# Substitutions in a minibinder against archaeal elongation factor 1-beta

The binder covers a patch of strands and loops on archaeal elongation factor 1-beta, where nonpolar side chains lie beside charged ones. It is a 94-residue minibinder that faces this surface with helices 1 and 3.

Target sequence: MGRVLVTLKILPDGVESNLDELTEKLKNLDVGKFNSIEKEPIAFGLVALKPSYVVEDSGGVSDLLEEKAREIAGVKAAEVVDATLV

Starting design: SSYRSEAQYALALIGQRLIRAVRRGLDEEFAEAIREQKERLAEAARDGGVSKAFLERMIAFLEDVVENGKFSDPDDREDLEELLRDIRALRDKV

Initially, helix 1 meets target Leu11, Pro12, Asp13, Ile42, Ala43, Leu46, Val47 and Lys76, while helix 3 gathers around target Phe44. All structures and outcomes here are computed, so each verdict reflects a prediction rather than an experiment. Substitutions always refer to the binder, and each candidate is built on and compared with the baseline, the best design so far.

## Candidate 1

Were the binder to take on phenylalanine 54 to aspartate and phenylalanine 61 to tryptophan, the predicted result would be weaker binding. Both original rings rest against target Phe44, and Phe54 also meets target Leu46. The variant cannot be placed reliably, perhaps because a charge enters a nonpolar contact.

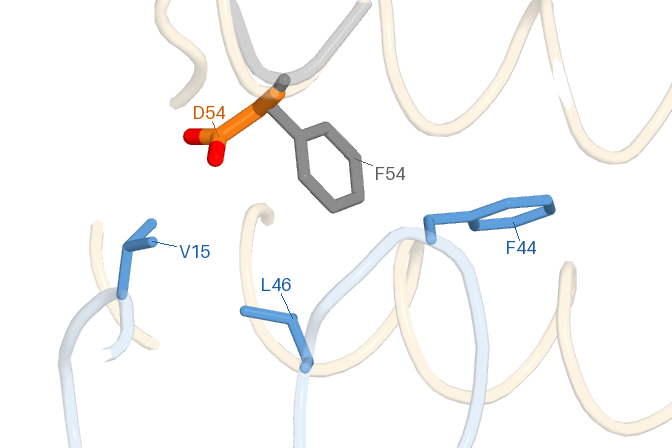
Phenylalanine 54 to aspartate, overlaid on the baseline pose, with the old side chain gray, the new orange, and target Val15, Phe44 and Leu46 blue. These views use one predicted model apiece and draw its polar contacts as dashes; the text counts only contacts that most of the models share.

## Candidate 2

The modelled affinity conferred by alanine 12 to isoleucine and leucine 62 to methionine trails that of the baseline. Ala12 lies against target Ala43 and Leu46, and Leu62 against target Phe44. No dependable complex emerges; a branched isoleucine may crowd the space that alanine fits.

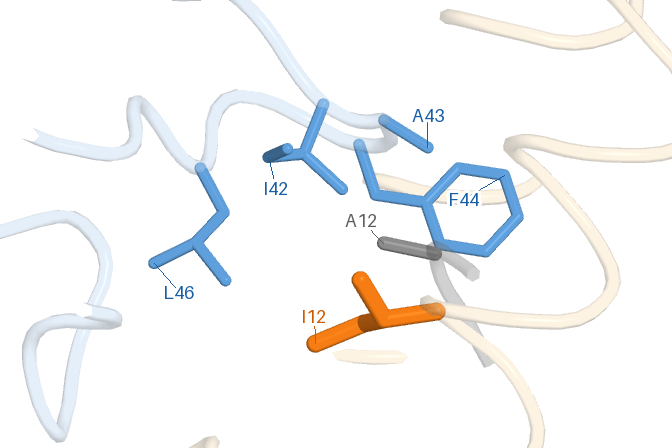
Alanine 12 to isoleucine, with target Ile42, Ala43, Phe44 and Leu46.

## Candidate 3

By the model's reckoning, the variant with glycine 15 to tryptophan and arginine 57 to isoleucine is a weaker binder than the baseline. Gly15 grazes target Ala43 and Phe44, while Arg57 leans on target Val15 and Phe44. The new arrangement is uncertain, but tryptophan may lack room.

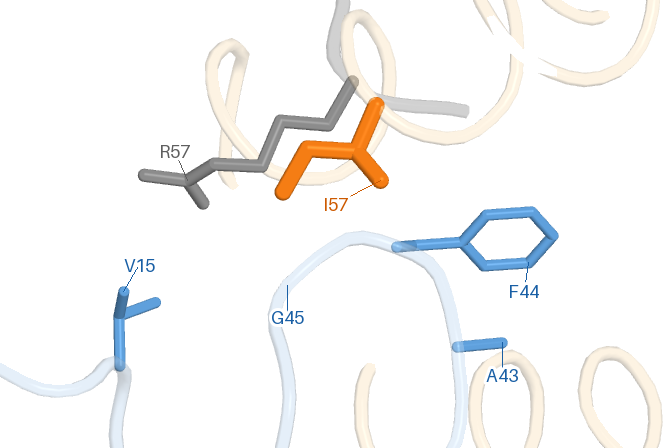
Arginine 57 to isoleucine, overlaid on the baseline pose, with target Val15 and Phe44.

## Candidate 4

In this binder, tyrosine 9 to leucine with leucine 13 to tyrosine reduces predicted binding. Tyr9 contacts target Leu11, Pro12, Ile42, Leu46 and Lys76 and hydrogen-bonds to the target backbone at Pro12 and Val47; Leu13 meets target Ile42. A leucine side chain cannot make those bonds, which may explain why no clear pose is found.

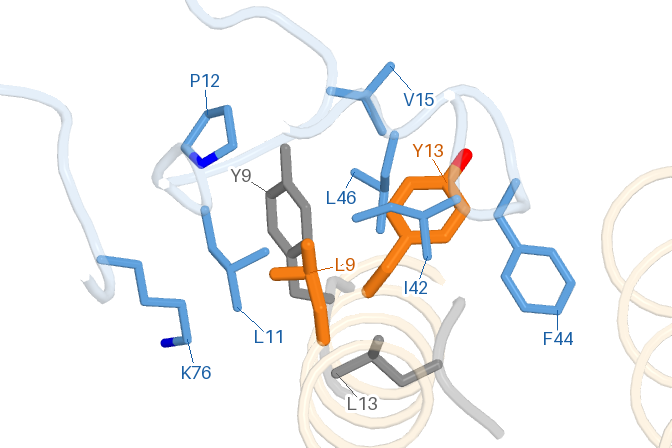
Tyrosine 9 to leucine and leucine 13 to tyrosine, with target Leu11, Pro12, Ile42 and Leu46.

## Candidate 5

Computed binding, given leucine 11 to phenylalanine and leucine 62 to lysine, drops. Binder Leu11 skims target Phe44, and Leu62 sits against it. The variant's placement is unresolved, plausibly because lysine is costly to bury there.

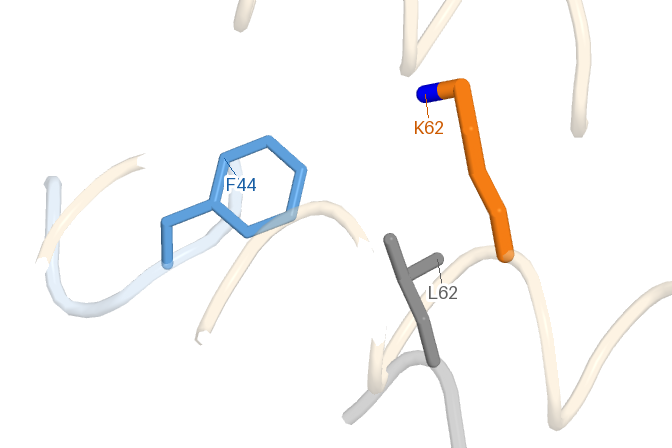
Leucine 62 to lysine, with target Phe44.

## Candidate 6

With phenylalanine 54 to aspartate and leucine 62 to arginine in place, predicted binding falls. Both substitutions replace nonpolar neighbours of target Phe44 with charged groups, and no reliable pose results. Their preference for water is a likely cause, although neither is tested alone.

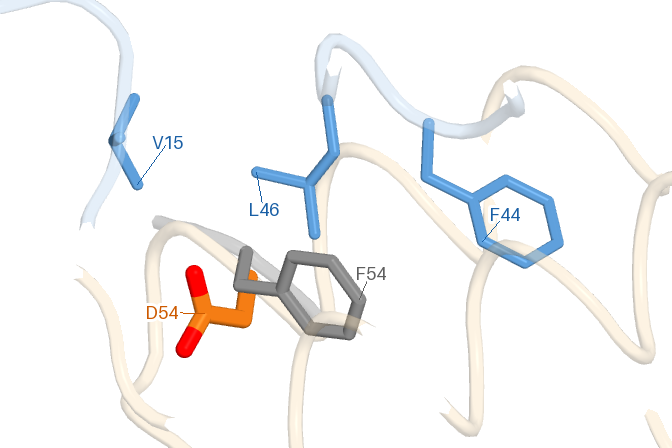
Phenylalanine 54 to aspartate, overlaid on the baseline pose, with target Val15, Phe44 and Leu46.

## Candidate 7

Were the binder to adopt glycine 15 to alanine and arginine 57 to tyrosine, binding would be expected to weaken. Both positions border target Phe44, and the new contacts cannot be assigned. Position 15 may resist even a methyl group, or a ring may fit poorly at 57.

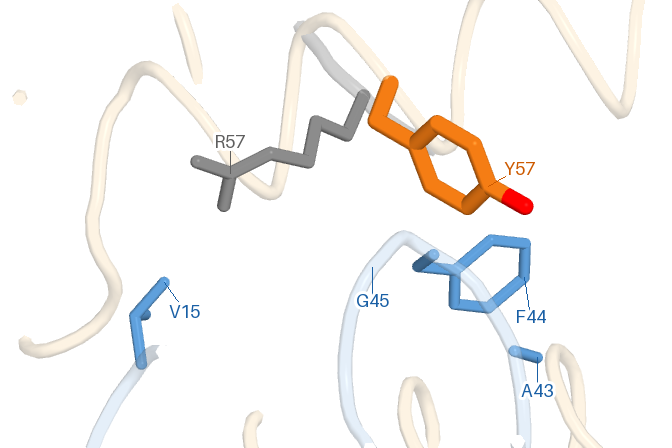
Arginine 57 to tyrosine, overlaid on the baseline pose, with target Val15 and Phe44.

## Candidate 8

The predicted affinity conferred by glutamate 6 to valine and isoleucine 19 to threonine is below the baseline's. Glu6 lies against target Lys76, whereas Ile19 has no stable partner on the target. The pose becomes uncertain, possibly through loss of a negative charge near the lysine.

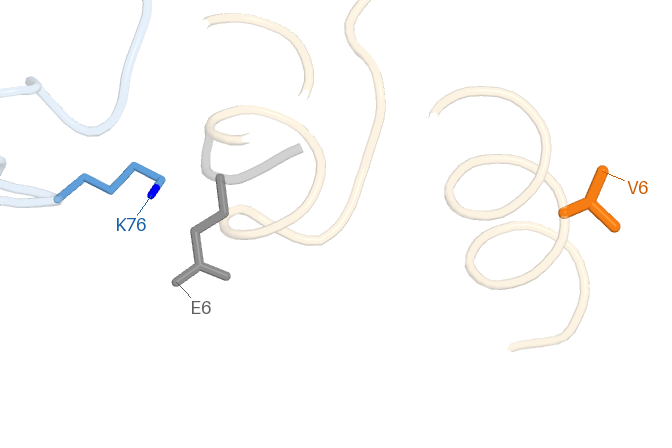
Glutamate 6 to valine, overlaid on the baseline pose, with target Lys76.

## Candidate 9

As modelled, the variant with serine 2 to alanine and phenylalanine 61 to tyrosine binds more weakly than the baseline. Ser2 only brushes target Asp13, and Phe61 contacts target Phe44. These contacts do not explain why such modest changes leave no trustworthy complex.

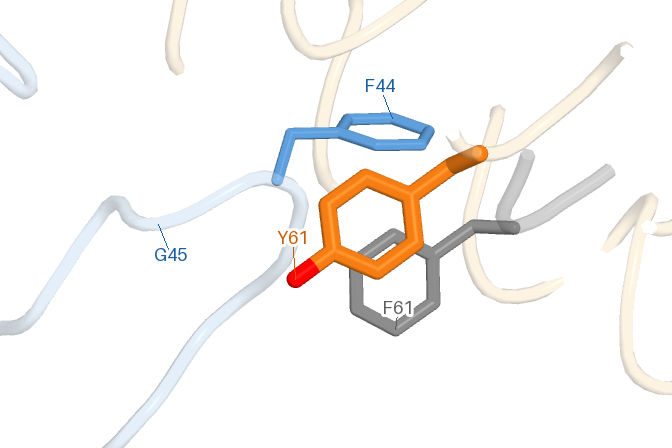
Phenylalanine 61 to tyrosine, with target Phe44 and Gly45.

## Candidate 10

In this binder, leucine 11 to glutamate with phenylalanine 54 to tyrosine lowers computed binding. Both original residues adjoin target Phe44, though binder Leu11 does so only marginally. The variant has no settled pose; added polarity may be unwelcome on this side of the ring.

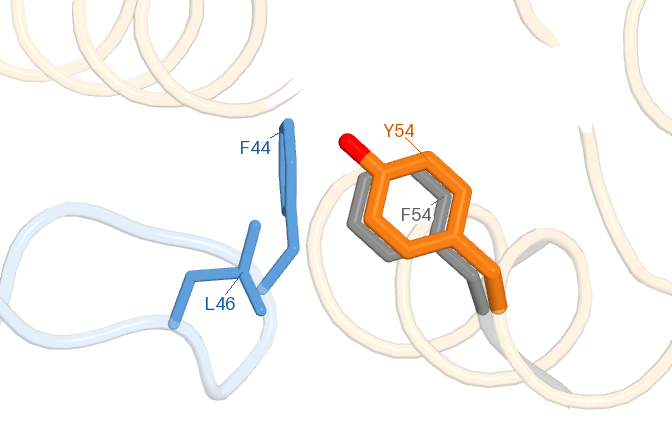
Phenylalanine 54 to tyrosine, overlaid on the baseline pose, with target Phe44 and Leu46.

## Candidate 11

Predicted binding, given glutamine 8 to histidine and leucine 62 to phenylalanine, rises. Position 8 remains peripheral, while Phe62 keeps the contact with target Phe44. Binder Ala12 now reaches that ring too, and Glu6 leaves target Lys76. Better aromatic packing is a plausible cause, though it is not isolated. Both substitutions enter the baseline, which until now has been the starting design.

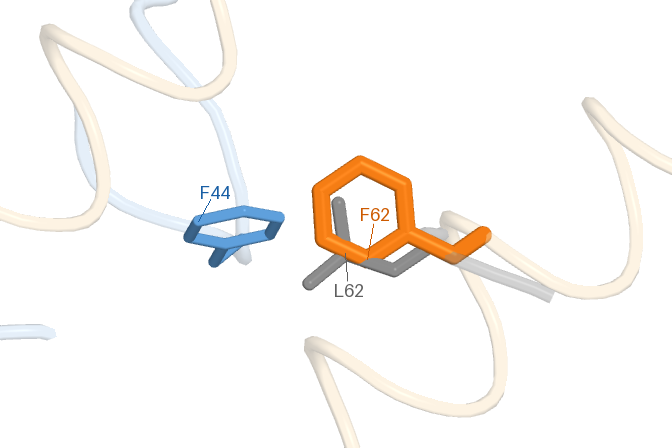
Leucine 62 to phenylalanine, with target Phe44.

## Candidate 12

With histidine 8 to glutamine, arginine 57 to asparagine and phenylalanine 61 to tyrosine in place, modelled binding rises. Positions 57 and 61 still contact target Phe44, and the short amide of Asn57 adds a hydrogen bond to its backbone, which may steady the loop. Binder Glu6 regains target Lys76, while Ser5 loses its bond to the target Asp13 backbone, and Ala12 and Leu13 release target Phe44 and Ile42, respectively.

All three substitutions are kept, restoring Gln8. Tyr61 also appears in candidate 9, so a substitution from a losing pair can be acceptable in another setting.

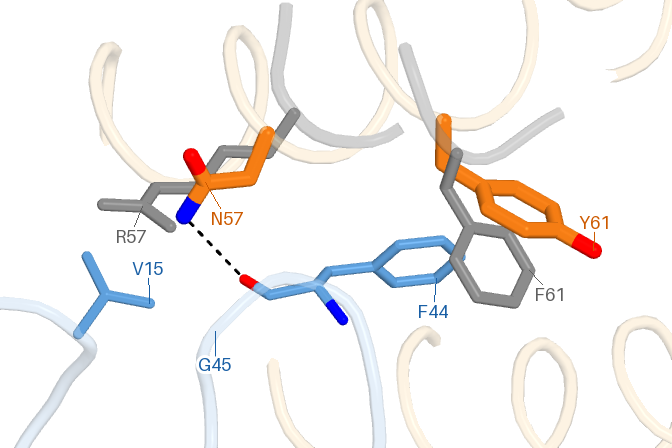
Arginine 57 to asparagine and phenylalanine 61 to tyrosine, with target Val15, Phe44 and Gly45.

## Candidate 13

Were the binder to take on serine 2 to alanine and glutamine 16 to glutamate, the predicted result would be a large loss of binding. Ser2 has no lasting target contact, and Gln16 lightly touches target Pro41, Ile42 and Ala43. No credible pose remains; a carboxylate may suit this uncharged stretch poorly.

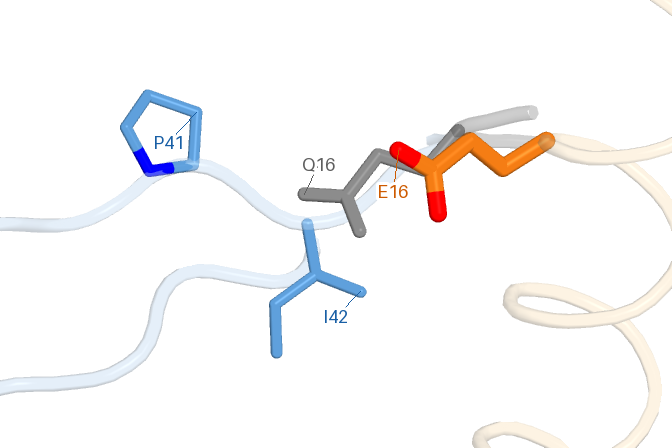
Glutamine 16 to glutamate, with target Pro41 and Ile42.

## Candidate 14

The computed affinity conferred by alanine 12 to aspartate and phenylalanine 54 to leucine falls far short of the baseline's. Ala12 sits against target Ala43, and Phe54 spans target Val15, Phe44 and Leu46. Burying a charge, losing the ring, or both could account for the lack of a definite pose.

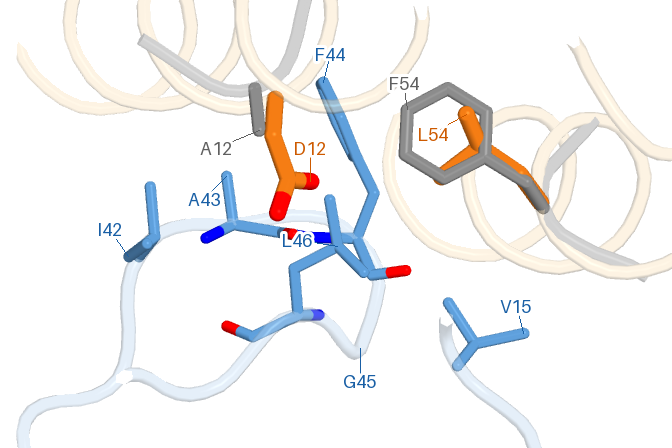
Alanine 12 to aspartate and phenylalanine 54 to leucine, overlaid on the baseline pose, with target Val15, Ala43, Phe44 and Leu46.

## Candidate 15

By the model's reckoning, the variant with glutamate 6 to aspartate and glutamate 32 to arginine is a stronger binder than the baseline. Asp6 stays against target Lys76 and adds a salt bridge, suggesting that the shorter acid places its charge better. Binder Ala53 gains contact with target Glu16. Position 32, on helix 2, has no steady target contact in either form, but could contribute indirectly. Both substitutions are carried forward.

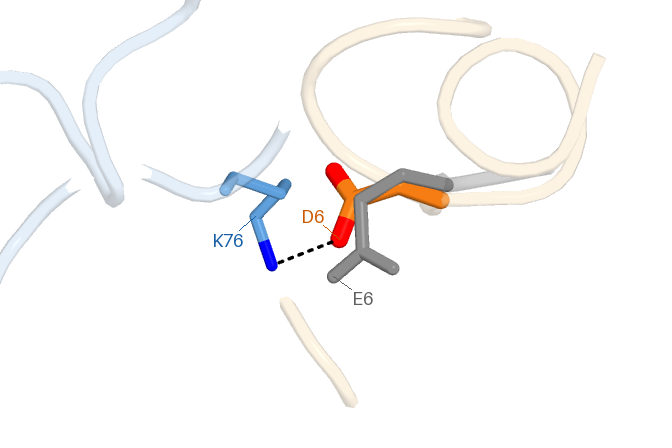
Glutamate 6 to aspartate, with target Lys76.

## Candidate 16

In this binder, glutamine 16 to glutamate with glycine 49 to valine sharply reduces predicted binding. Position 16 keeps target Ile42 and adds Ala43, while loop position 49 stays out of contact. Binder Ser5 gains target Asp13 backbone and Lys76 contacts, but Tyr3, Asp6 and Ala53 lose their packing against target Leu11, Lys76 and Glu16, respectively. Extra contact may be no help when it shields a charge from water.

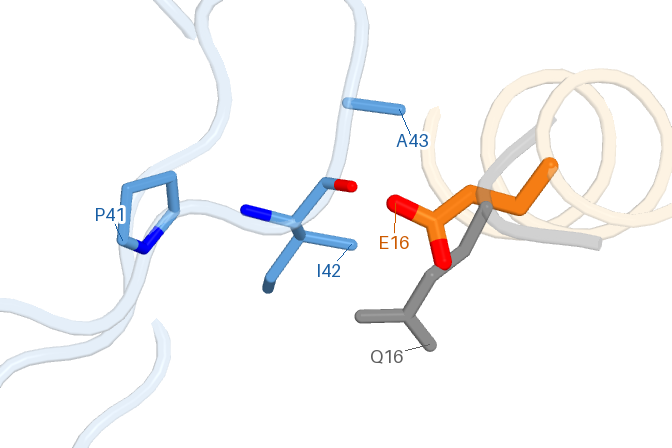
Glutamine 16 to glutamate, with target Pro41, Ile42 and Ala43.

## Candidate 17

Modelled binding, given glutamine 16 to glutamate and serine 51 to threonine, drops. Position 16 loosens from target Ile42, and loop position 51 loses its faint contact with target Val15, although binder Ile19 reaches target Phe44. Glutamate at 16 has now lost with three different partners, making it the probable cause.

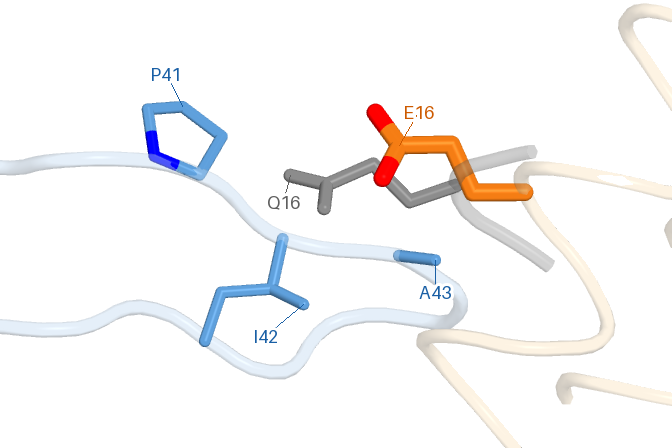
Glutamine 16 to glutamate, beside target Pro41, Ile42 and Ala43.

## Candidate 18

With serine 51 to threonine and alanine 53 to leucine in place, predicted binding stays about level. Position 51 again parts from target Val15, while Leu53 on helix 3 reaches that valine and retains target Glu16. The added contact brings no evident net benefit, and neither substitution is kept.

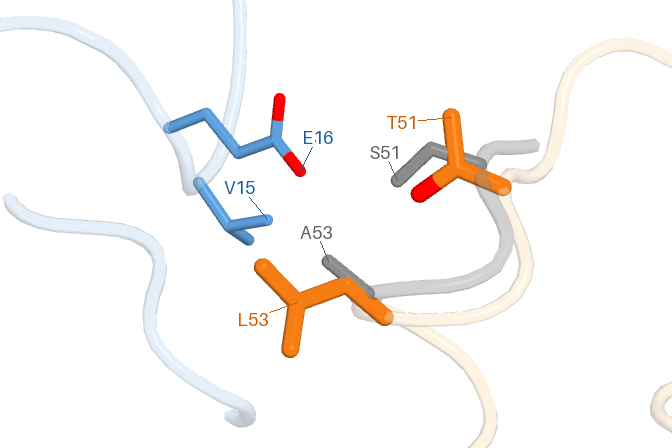
Alanine 53 to leucine and serine 51 to threonine, with target Val15 and Glu16.

## Candidate 19

Were the binder to adopt leucine 13 to aspartate and glycine 49 to valine, the predicted result would be improved binding. Neither position holds the target steadily before or after, but the pose shifts. Binder Ser1 and Ser5 gain hydrogen bonds to target Lys76, while Asp6 loses its packing there yet keeps the salt bridge. Tyr3 and Tyr9 release target Leu11 and Ile42, respectively. Contacts at the substituted sites do not explain the gain. Both substitutions are kept.

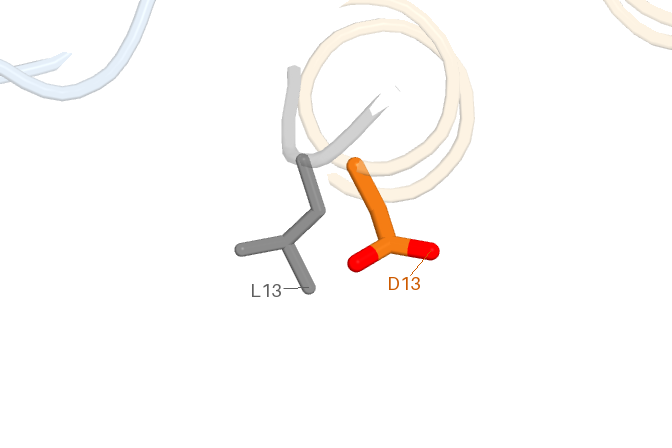
Leucine 13 to aspartate, with no target residue near enough to draw.

## What the predictions favor

Candidate 19 is the best design overall, with predicted binding far better than that of the starting design. It carries Asp6, Asp13, Arg32, Val49, Asn57, Tyr61 and Phe62 as its substitutions.

Final design: SSYRSDAQYALADIGQRLIRAVRRGLDEEFARAIREQKERLAEAARDGVVSKAFLENMIAYFEDVVENGKFSDPDDREDLEELLRDIRALRDKV

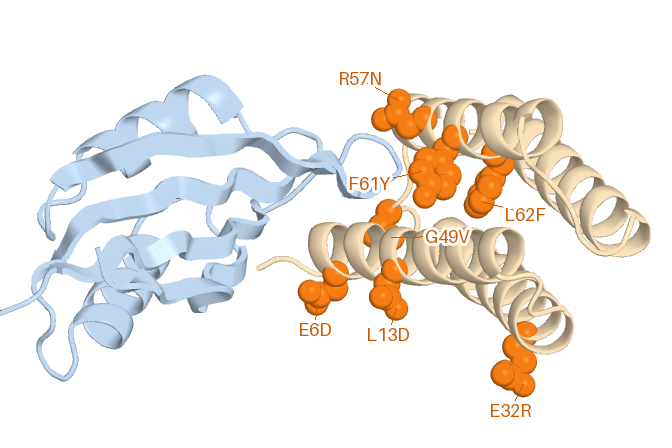
The final complex, with the target pale blue, the binder pale orange and side chains that differ from the start as orange spheres.

The predictions favor a largely aromatic, uncharged enclosure for target Phe44, formed by binder Leu11, Phe54, Met58, Tyr61 and Phe62, with Asn57 hydrogen-bonding to the target backbone. On helix 1, they favor Tyr9, which lies against target Leu11, Leu46 and Lys76 and bonds to the Pro12 backbone. Small residues suit binder positions 12 and 15, and a neutral glutamine at 16 bonds to the backbone of target Ile42.

Polar partners complete the interface. Binder Asp6, Ser1 and Ser5 engage target Lys76, Ser5 also holds target Asp13, and binder Arg4 and Gln8 pair with target Glu16.

The predictions disfavor charges at binder positions 11, 12, 54 and 62, glutamate at 16, enlargement at 12 or 15, and replacement of Tyr9 or Phe54. Because every candidate combines substitutions, these preferences for individual positions remain inferences.